Student: The target is a glutaredoxin from Bacillales. Its sequence: MAEVNVILWSREGCQACRQTKAYLKEKGYAYSNIDVEGKDFLRDVLELKYGIRHVPVIEIGRDGVYEAVLDGDPNRIEALLAGYRTEGKPAGV

The starting design is a 91-residue minibinder: PSKKDVENVLEEFIKEVKRVASKSPEIIVSTLMDFVINNALKLMSKKDRRKAEKTMDELLKEFKKRPTRRNAKKVVIKLIDIITQNMLKHQ

Predicted complex (target, then binder):
């Protein structure tokens, strides 16, 4: 069964990023981190994909198809993960 | 290939996106598809390369039905995702 991926776009010195990392760690959600510090082209990616250049951004998805949480809202994170838990599944069966 | 190698490919891809941004949707897509074939796919496992090629073929087929700037942007975003996923596998 394909696992859902959690990707955190973050930088050092970002309080919201630290809060997001702490949340993900507390919940035991494995995630990959993309550190945008000093790498303007990574902020260009966020701008192309989502129209913003700030962090944190959490991407949640499977098989290269992602949805984003742009404001670090834990309720949105949980809603997306729940959808993959349910759908990882049944999508048409 | 190292994470740094794939990260460099992503950086160069973004430069290429900016270079062709003013061109027609068809030129944008063909140029960036060629970039991925010549630079990014070489850094992937055989399995991931095959998957990426299938995805790229499907993207191109769908783009050709409606070759708009909006749809070209959707293709570009999917190409970024292909490169980024390979980058994350090398952490």
């Amino acid at each position: 069964m394909a696992e859902v991926n959690v990707i955190l776009w973050s930088r050092e010195g970002c309080q919201a990023c630290r809060q997001t990392k702490a949340y993900l760690k507390e919940k035991g959600y494995a995630y990959s981190n993309i550190d945008v510090e000093g790498k303007d082209f990574l902020r260009d990616v966020l701008e192309l994909k989502y129209g913003i250049r700030h962090v944190p951004v959490i991407e949640i998805g499977r098989d290269g198809v992602y949805e984003a949480v742009l404001d670090g809202d834990p309720n949105r994170i949980e809603a997306l993960l729940a959808g993959y838990r349910t759908e990882g599944k049944p999508a048409g069966v | 290939p190292s994470k740094k190698d794939v990260e460099n490919v992503l950086e160069e891809f973004i430069k290429e996106v900016k270079r062709v941004a003013s061109k027609s949707p068809e030129i944008i897509v063909s140029t960036l598809m060629d970039f991925v074939i010549n630079n990014a796919l070489k850094l992937m496992s055989k399995k991931d390369r095959r998957k990426a090629e299938k995805t790229m073929d499907e993207l191109l087929k769908e783009f050709k039905k409606r070759p708009t700037r909006r749809n070209a942007k959707k293709v570009v975003i999917k190409l970024i995702d292909i490169i980024t996923q390979n980058m994350l596998k090398h952490q």

Where does it sit?

Tutor: Against a target helix carrying F41, D44, V45, L48 and K49, and the neighbouring strands and loops. Every structure and binding effect here is a computed prediction, not a measurement. Each round mutates the working design, meaning the best binder so far.

Student: What does I77Y do?

Tutor: It is predicted to weaken binding greatly. On binder helix 4, tyrosine keeps isoleucine's contact with target K49 and adds a hydrogen bond to the L48 backbone. However, binder D81 loses its salt bridge to K49, so the ring may disturb its neighbours.

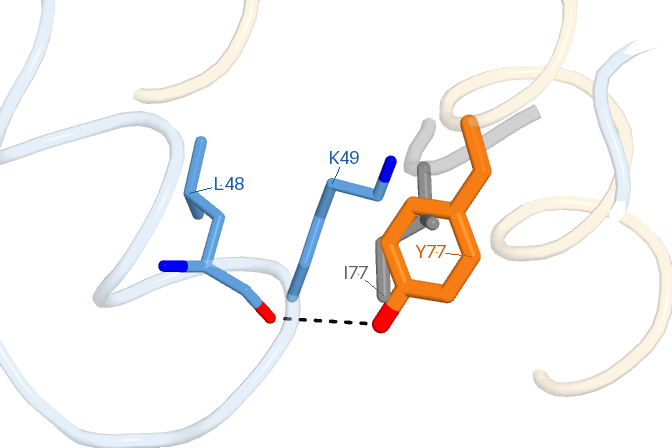
I77Y, with the old side chain gray, the new one orange, and target L48 and K49 blue. The close-ups each come from a single predicted structure, whose polar contacts are dashed; the text counts only contacts that most of the models share.

Student: And K51Y with Q85F?

Tutor: A predicted loss. Position 51, on helix 3, gives up its salt bridge to target D63. Phenylalanine at 85 still meets target Y66 but cannot hydrogen-bond as glutamine does. Either could be responsible.

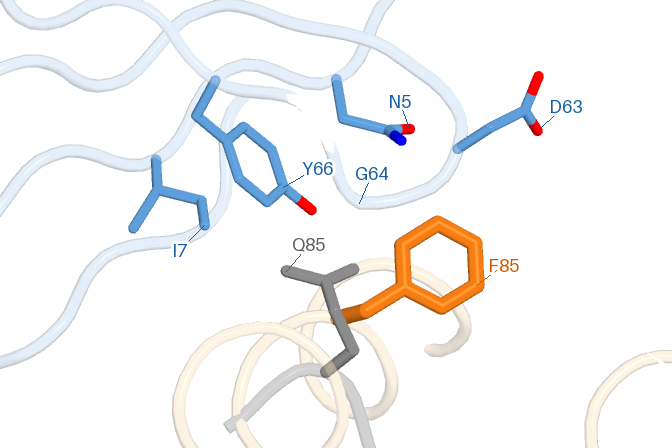
Q85F near target N5, I7 and Y66.

Student: How about E11V, I80V and Q91E?

Tutor: Predicted affinity is lower. Binder V11 still meets target F41, and V80 reaches target L48 as well as V45, but position 91 loses its hydrogen bond to the target's N33 backbone. Binder I14 also leaves F41. The blame cannot be divided.

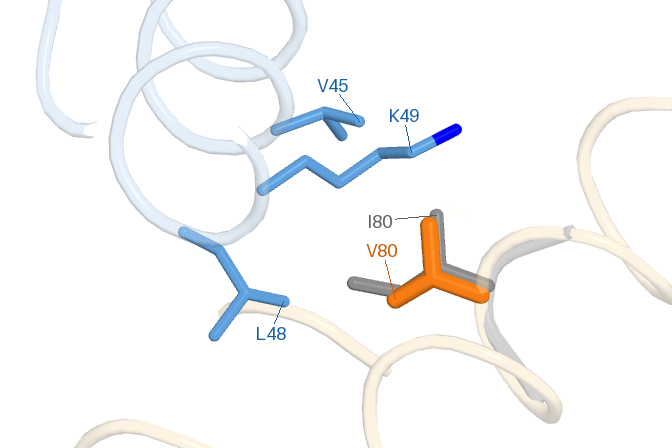
I80V beside target V45, L48 and K49.

Student: What about I14M alone?

Tutor: Predicted binding is about the same, so it is not kept. On helix 1, methionine covers target F41, D44 and V45 just as isoleucine does. Binder K73 and I77 pick up target L48, without evident benefit.

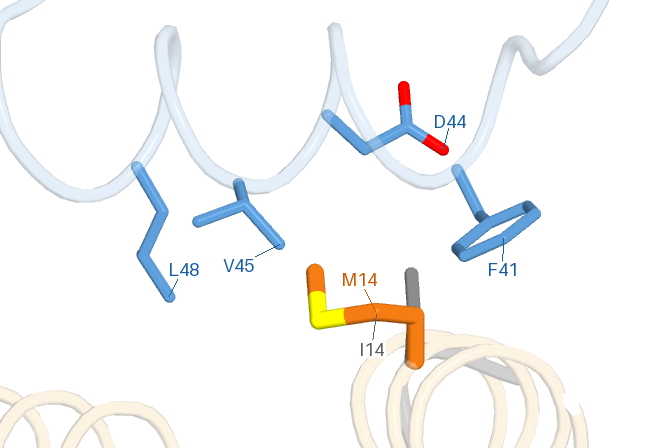
I14M against target F41, D44 and V45.

Student: And V6I together with I14M?

Tutor: The pair is predicted to strengthen binding and becomes the working design. M14 makes the contacts just described, while position 6 has no steady target contact before or after. Comparison with I14M alone points to V6I, perhaps through packing within the binder, though the contacts don't explain it.

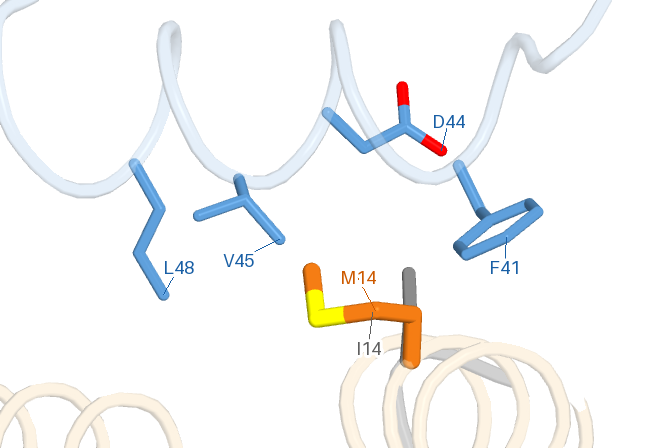
I14M with target F41, D44, V45 and L48.

Student: What happens with I77A?

Tutor: The predicted effect is negative. Isoleucine rests against target L48 and K49, whereas alanine hardly reaches them, suggesting that this hydrophobic packing is useful.

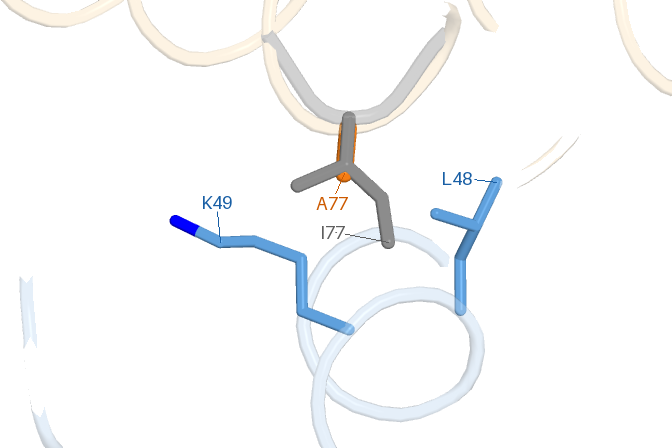
I77A opposite target L48 and K49.

Student: And D81N?

Tutor: A predicted gain, and it is carried forward. Aspartate forms a salt bridge with target K49 but lies near the negative E59. Neutral asparagine hydrogen-bonds to K49 and the target's G64 backbone, and leans on Y66. Removing repulsion while adding these contacts probably outweighs the lost bridge.

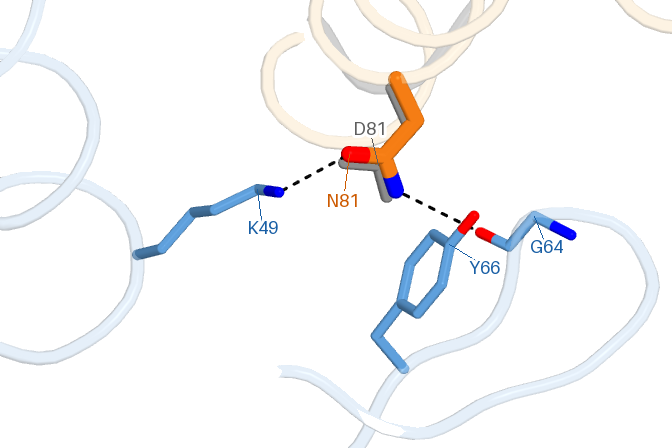
D81N among target K49, G64 and Y66.

Student: What does T31M do?

Tutor: Predicted affinity hardly moves, so threonine stays. Neither side chain at this helix 2 position steadily touches the target.

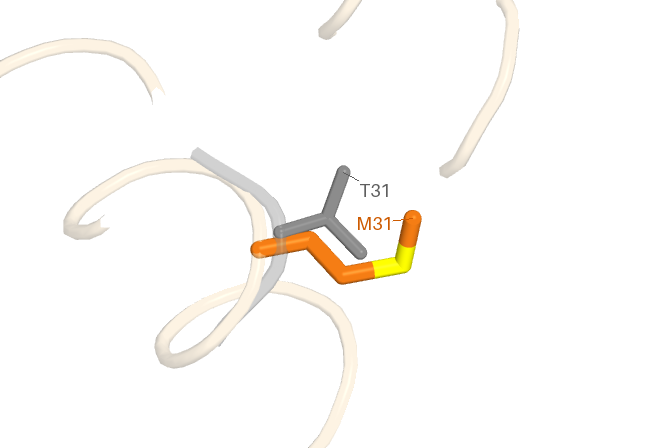
T31M, with no target residue close enough to draw.

Student: How do E7P, L10A and I80M fare?

Tutor: They bring a large predicted loss. Binder E7's salt bridge to target K39 and its contact with F41 vanish, and alanine at 10 only grazes F41. M80 still meets target V45. Uncovering F41 is a plausible cause, and proline may also strain helix 1.

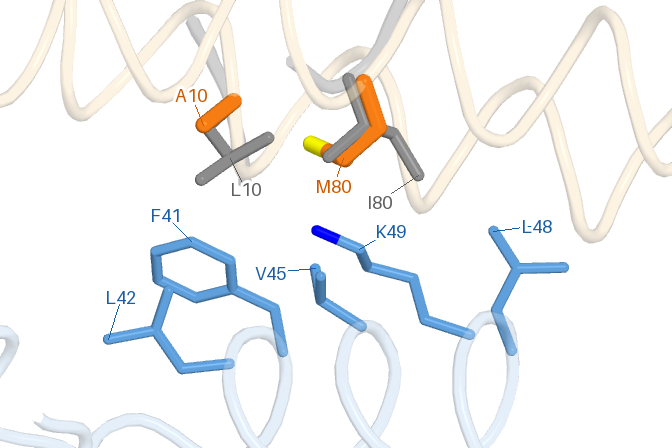
I80M and L10A near target F41, L42 and V45.

Student: And E11R with I77V?

Tutor: The predicted effect is neutral, and neither is kept. Arginine lies against target F41 as glutamate does, suggesting that charge matters little there. Valine keeps target K49 but loses L48, while binder K51 gains a salt bridge to target D63.

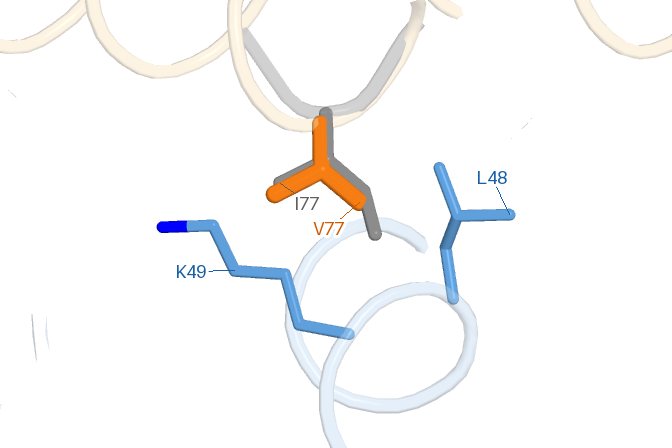
I77V beside target L48 and K49.

Student: What about E7Y, I77E and Q91L?

Tutor: Predicted affinity is far lower. Tyrosine at 7 adds target L42 but forfeits the K39 salt bridge. Glutamate at 77 still meets target L48 and K49, possibly at the cost of partly burying a charge. Position 91 stays marginal, and binder N81 and L88 lose target Y66 and I34, respectively.

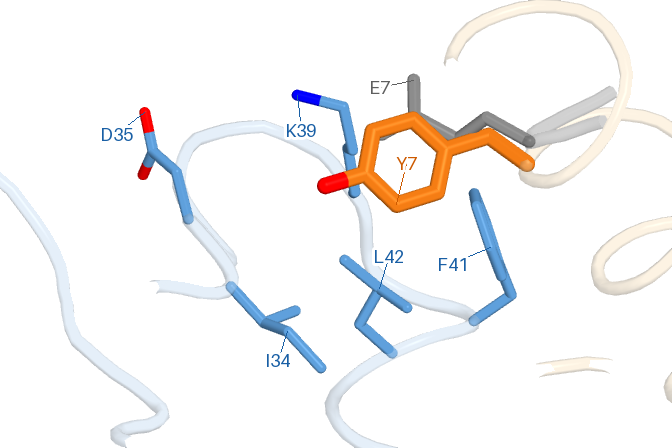
E7Y near target K39, F41 and L42.

Student: And L10G with M14L?

Tutor: That scores far below the working design in predicted binding. Glycine scarcely reaches target F41, and leucine at 14 keeps D44 and V45 but loses F41. Both withdraw from the same aromatic ring, and glycine may also loosen the helix.

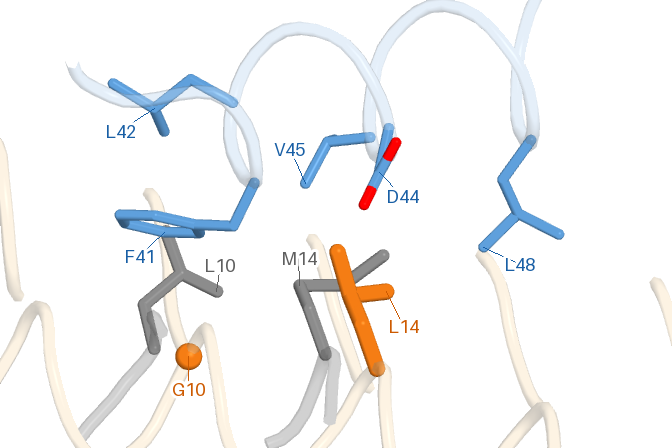
M14L and L10G facing target F41, D44 and V45.

Student: What do E11G, M14Y and K18R do?

Tutor: The predicted effect is strongly negative. Beforehand, binder E11 and M14 cover target F41, and K18 pairs with target D44. Afterwards the binder cannot be placed reliably, so there are no new contacts to interpret.

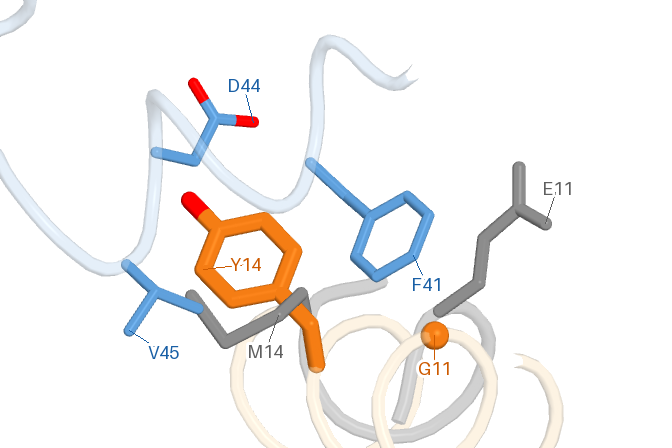
M14Y and E11G with target F41, D44 and V45.

Student: How about L10W and E11M?

Tutor: They are predicted to weaken binding sharply. Both positions keep target F41, and tryptophan also reaches target W9, I34 and L42. The contacts don't explain the loss, though the ring may be too bulky to fit comfortably.

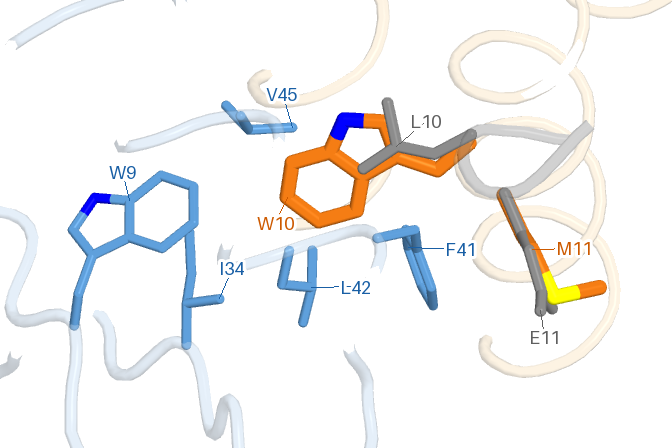
L10W and E11M near target W9, I34, F41 and L42.

Student: And M14I with K15R?

Tutor: Predicted binding is essentially unchanged, so the working design stands. Isoleucine again covers target F41, D44 and V45, and position 15 stays out of steady contact. Methionine and isoleucine look interchangeable at 14.

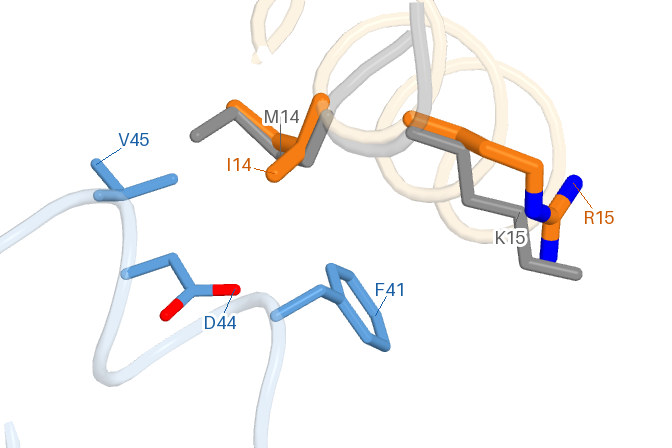
M14I and K15R with target F41, D44 and V45.

Student: What about K3Y, E12D and K78R?

Tutor: Predicted affinity is higher, and all three join the working design. Arginine at 78 settles against target V65, which lysine only brushes, and binder K51 gains the salt bridge to target D63. Position 3 remains peripheral and 12 has no steady contact. R78 is a plausible contributor, but it is not tested alone.

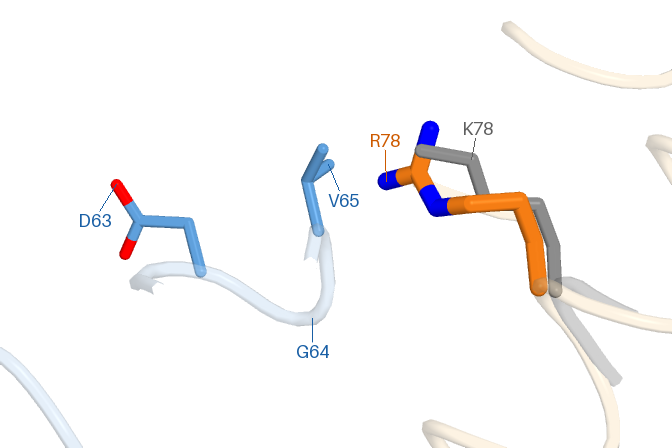
K78R beside target D63, G64 and V65.

Student: And Y3K, L10W and R78S?

Tutor: A large predicted loss. Positions 3 and 78 now lack steady target contact, giving up V65, while tryptophan again extends beyond target F41 to W9, I34 and L42. Both variants containing L10W fare badly, which casts suspicion on it without isolating it.

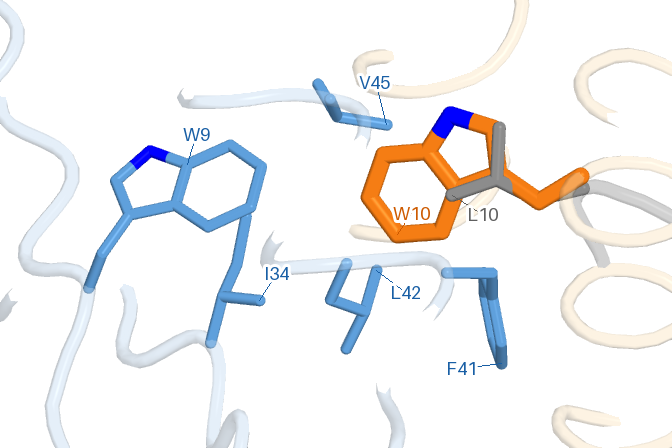
L10W among target W9, I34, F41 and L42.

Student: What happens with L10V, V76L and N81Y?

Tutor: Predicted affinity falls steeply. Valine keeps target F41, and position 76 still just skims L48. Tyrosine at 81 touches target G64 and Y66 but loses asparagine's hydrogen bonds, a likely cost. Binder K51, I77 and R78 lose contacts too.

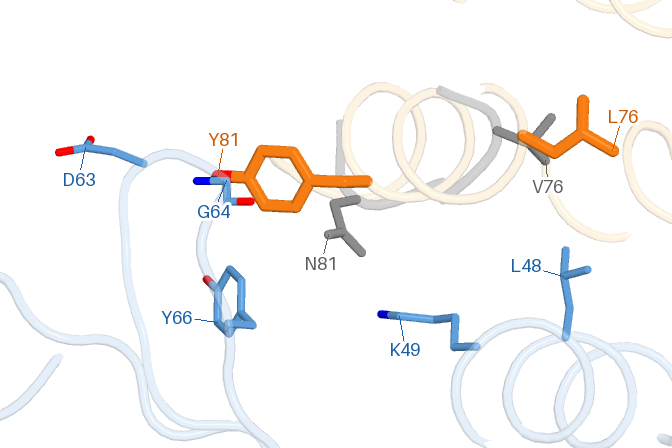
N81Y and V76L near target L48, K49, G64 and Y66.

Student: And E11P?

Tutor: It scores about level in predicted binding and is not kept. Proline still meets target F41, although binder M14 loses that contact. Binder R78 gains a hydrogen bond to the target's G64 backbone while K51 and K73 lose polar contacts. Proline usually disrupts helices, so read this tolerance cautiously.

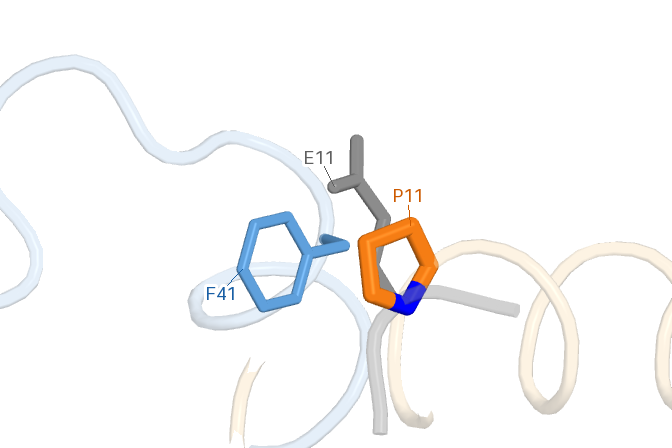
E11P beside target F41.

Student: Which design comes out best?

Tutor: The one carrying K3Y, V6I, E12D, I14M, K78R and D81N, with a confidently modelled interface and predicted binding far above the start: PSYKDIENVLEDFMKEVKRVASKSPEIIVSTLMDFVINNALKLMSKKDRRKAEKTMDELLKEFKKRPTRRNAKKVVIRLINIITQNMLKHQ

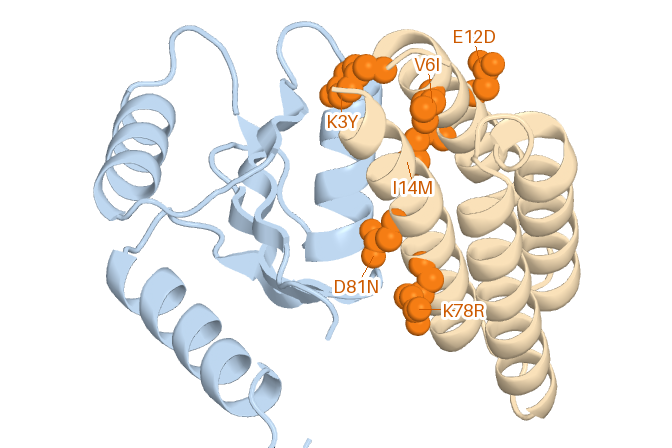
The final complex, with the target pale blue, the binder pale orange and side chains that differ from the start as orange spheres.

Student: So what does this target want from a binder?

Tutor: The predictions favor moderately sized hydrophobic side chains around target F41 and V45: leucine at binder position 10, methionine or isoleucine at 14, and isoleucine at 80. Binder E7 and K18 flank that patch, pairing with target K39 and D44, while position 11 is tolerant.

On helix 4, they favor a branched aliphatic residue at 77, by target L48 and K49, and a neutral hydrogen-bonding asparagine at 81. The best design also sets binder R78 against target V65, Q85 against Y66, and M87 and L88 against I34, with K51 reaching from helix 3 to D63.

They disfavor alanine or tyrosine at 77 and aspartate at 81. Less certainly, since those mutations come in groups, they argue against shrinking or greatly enlarging position 10, placing tyrosine at 14 or 81, and trading salt bridges or hydrogen bonds for extra bulk.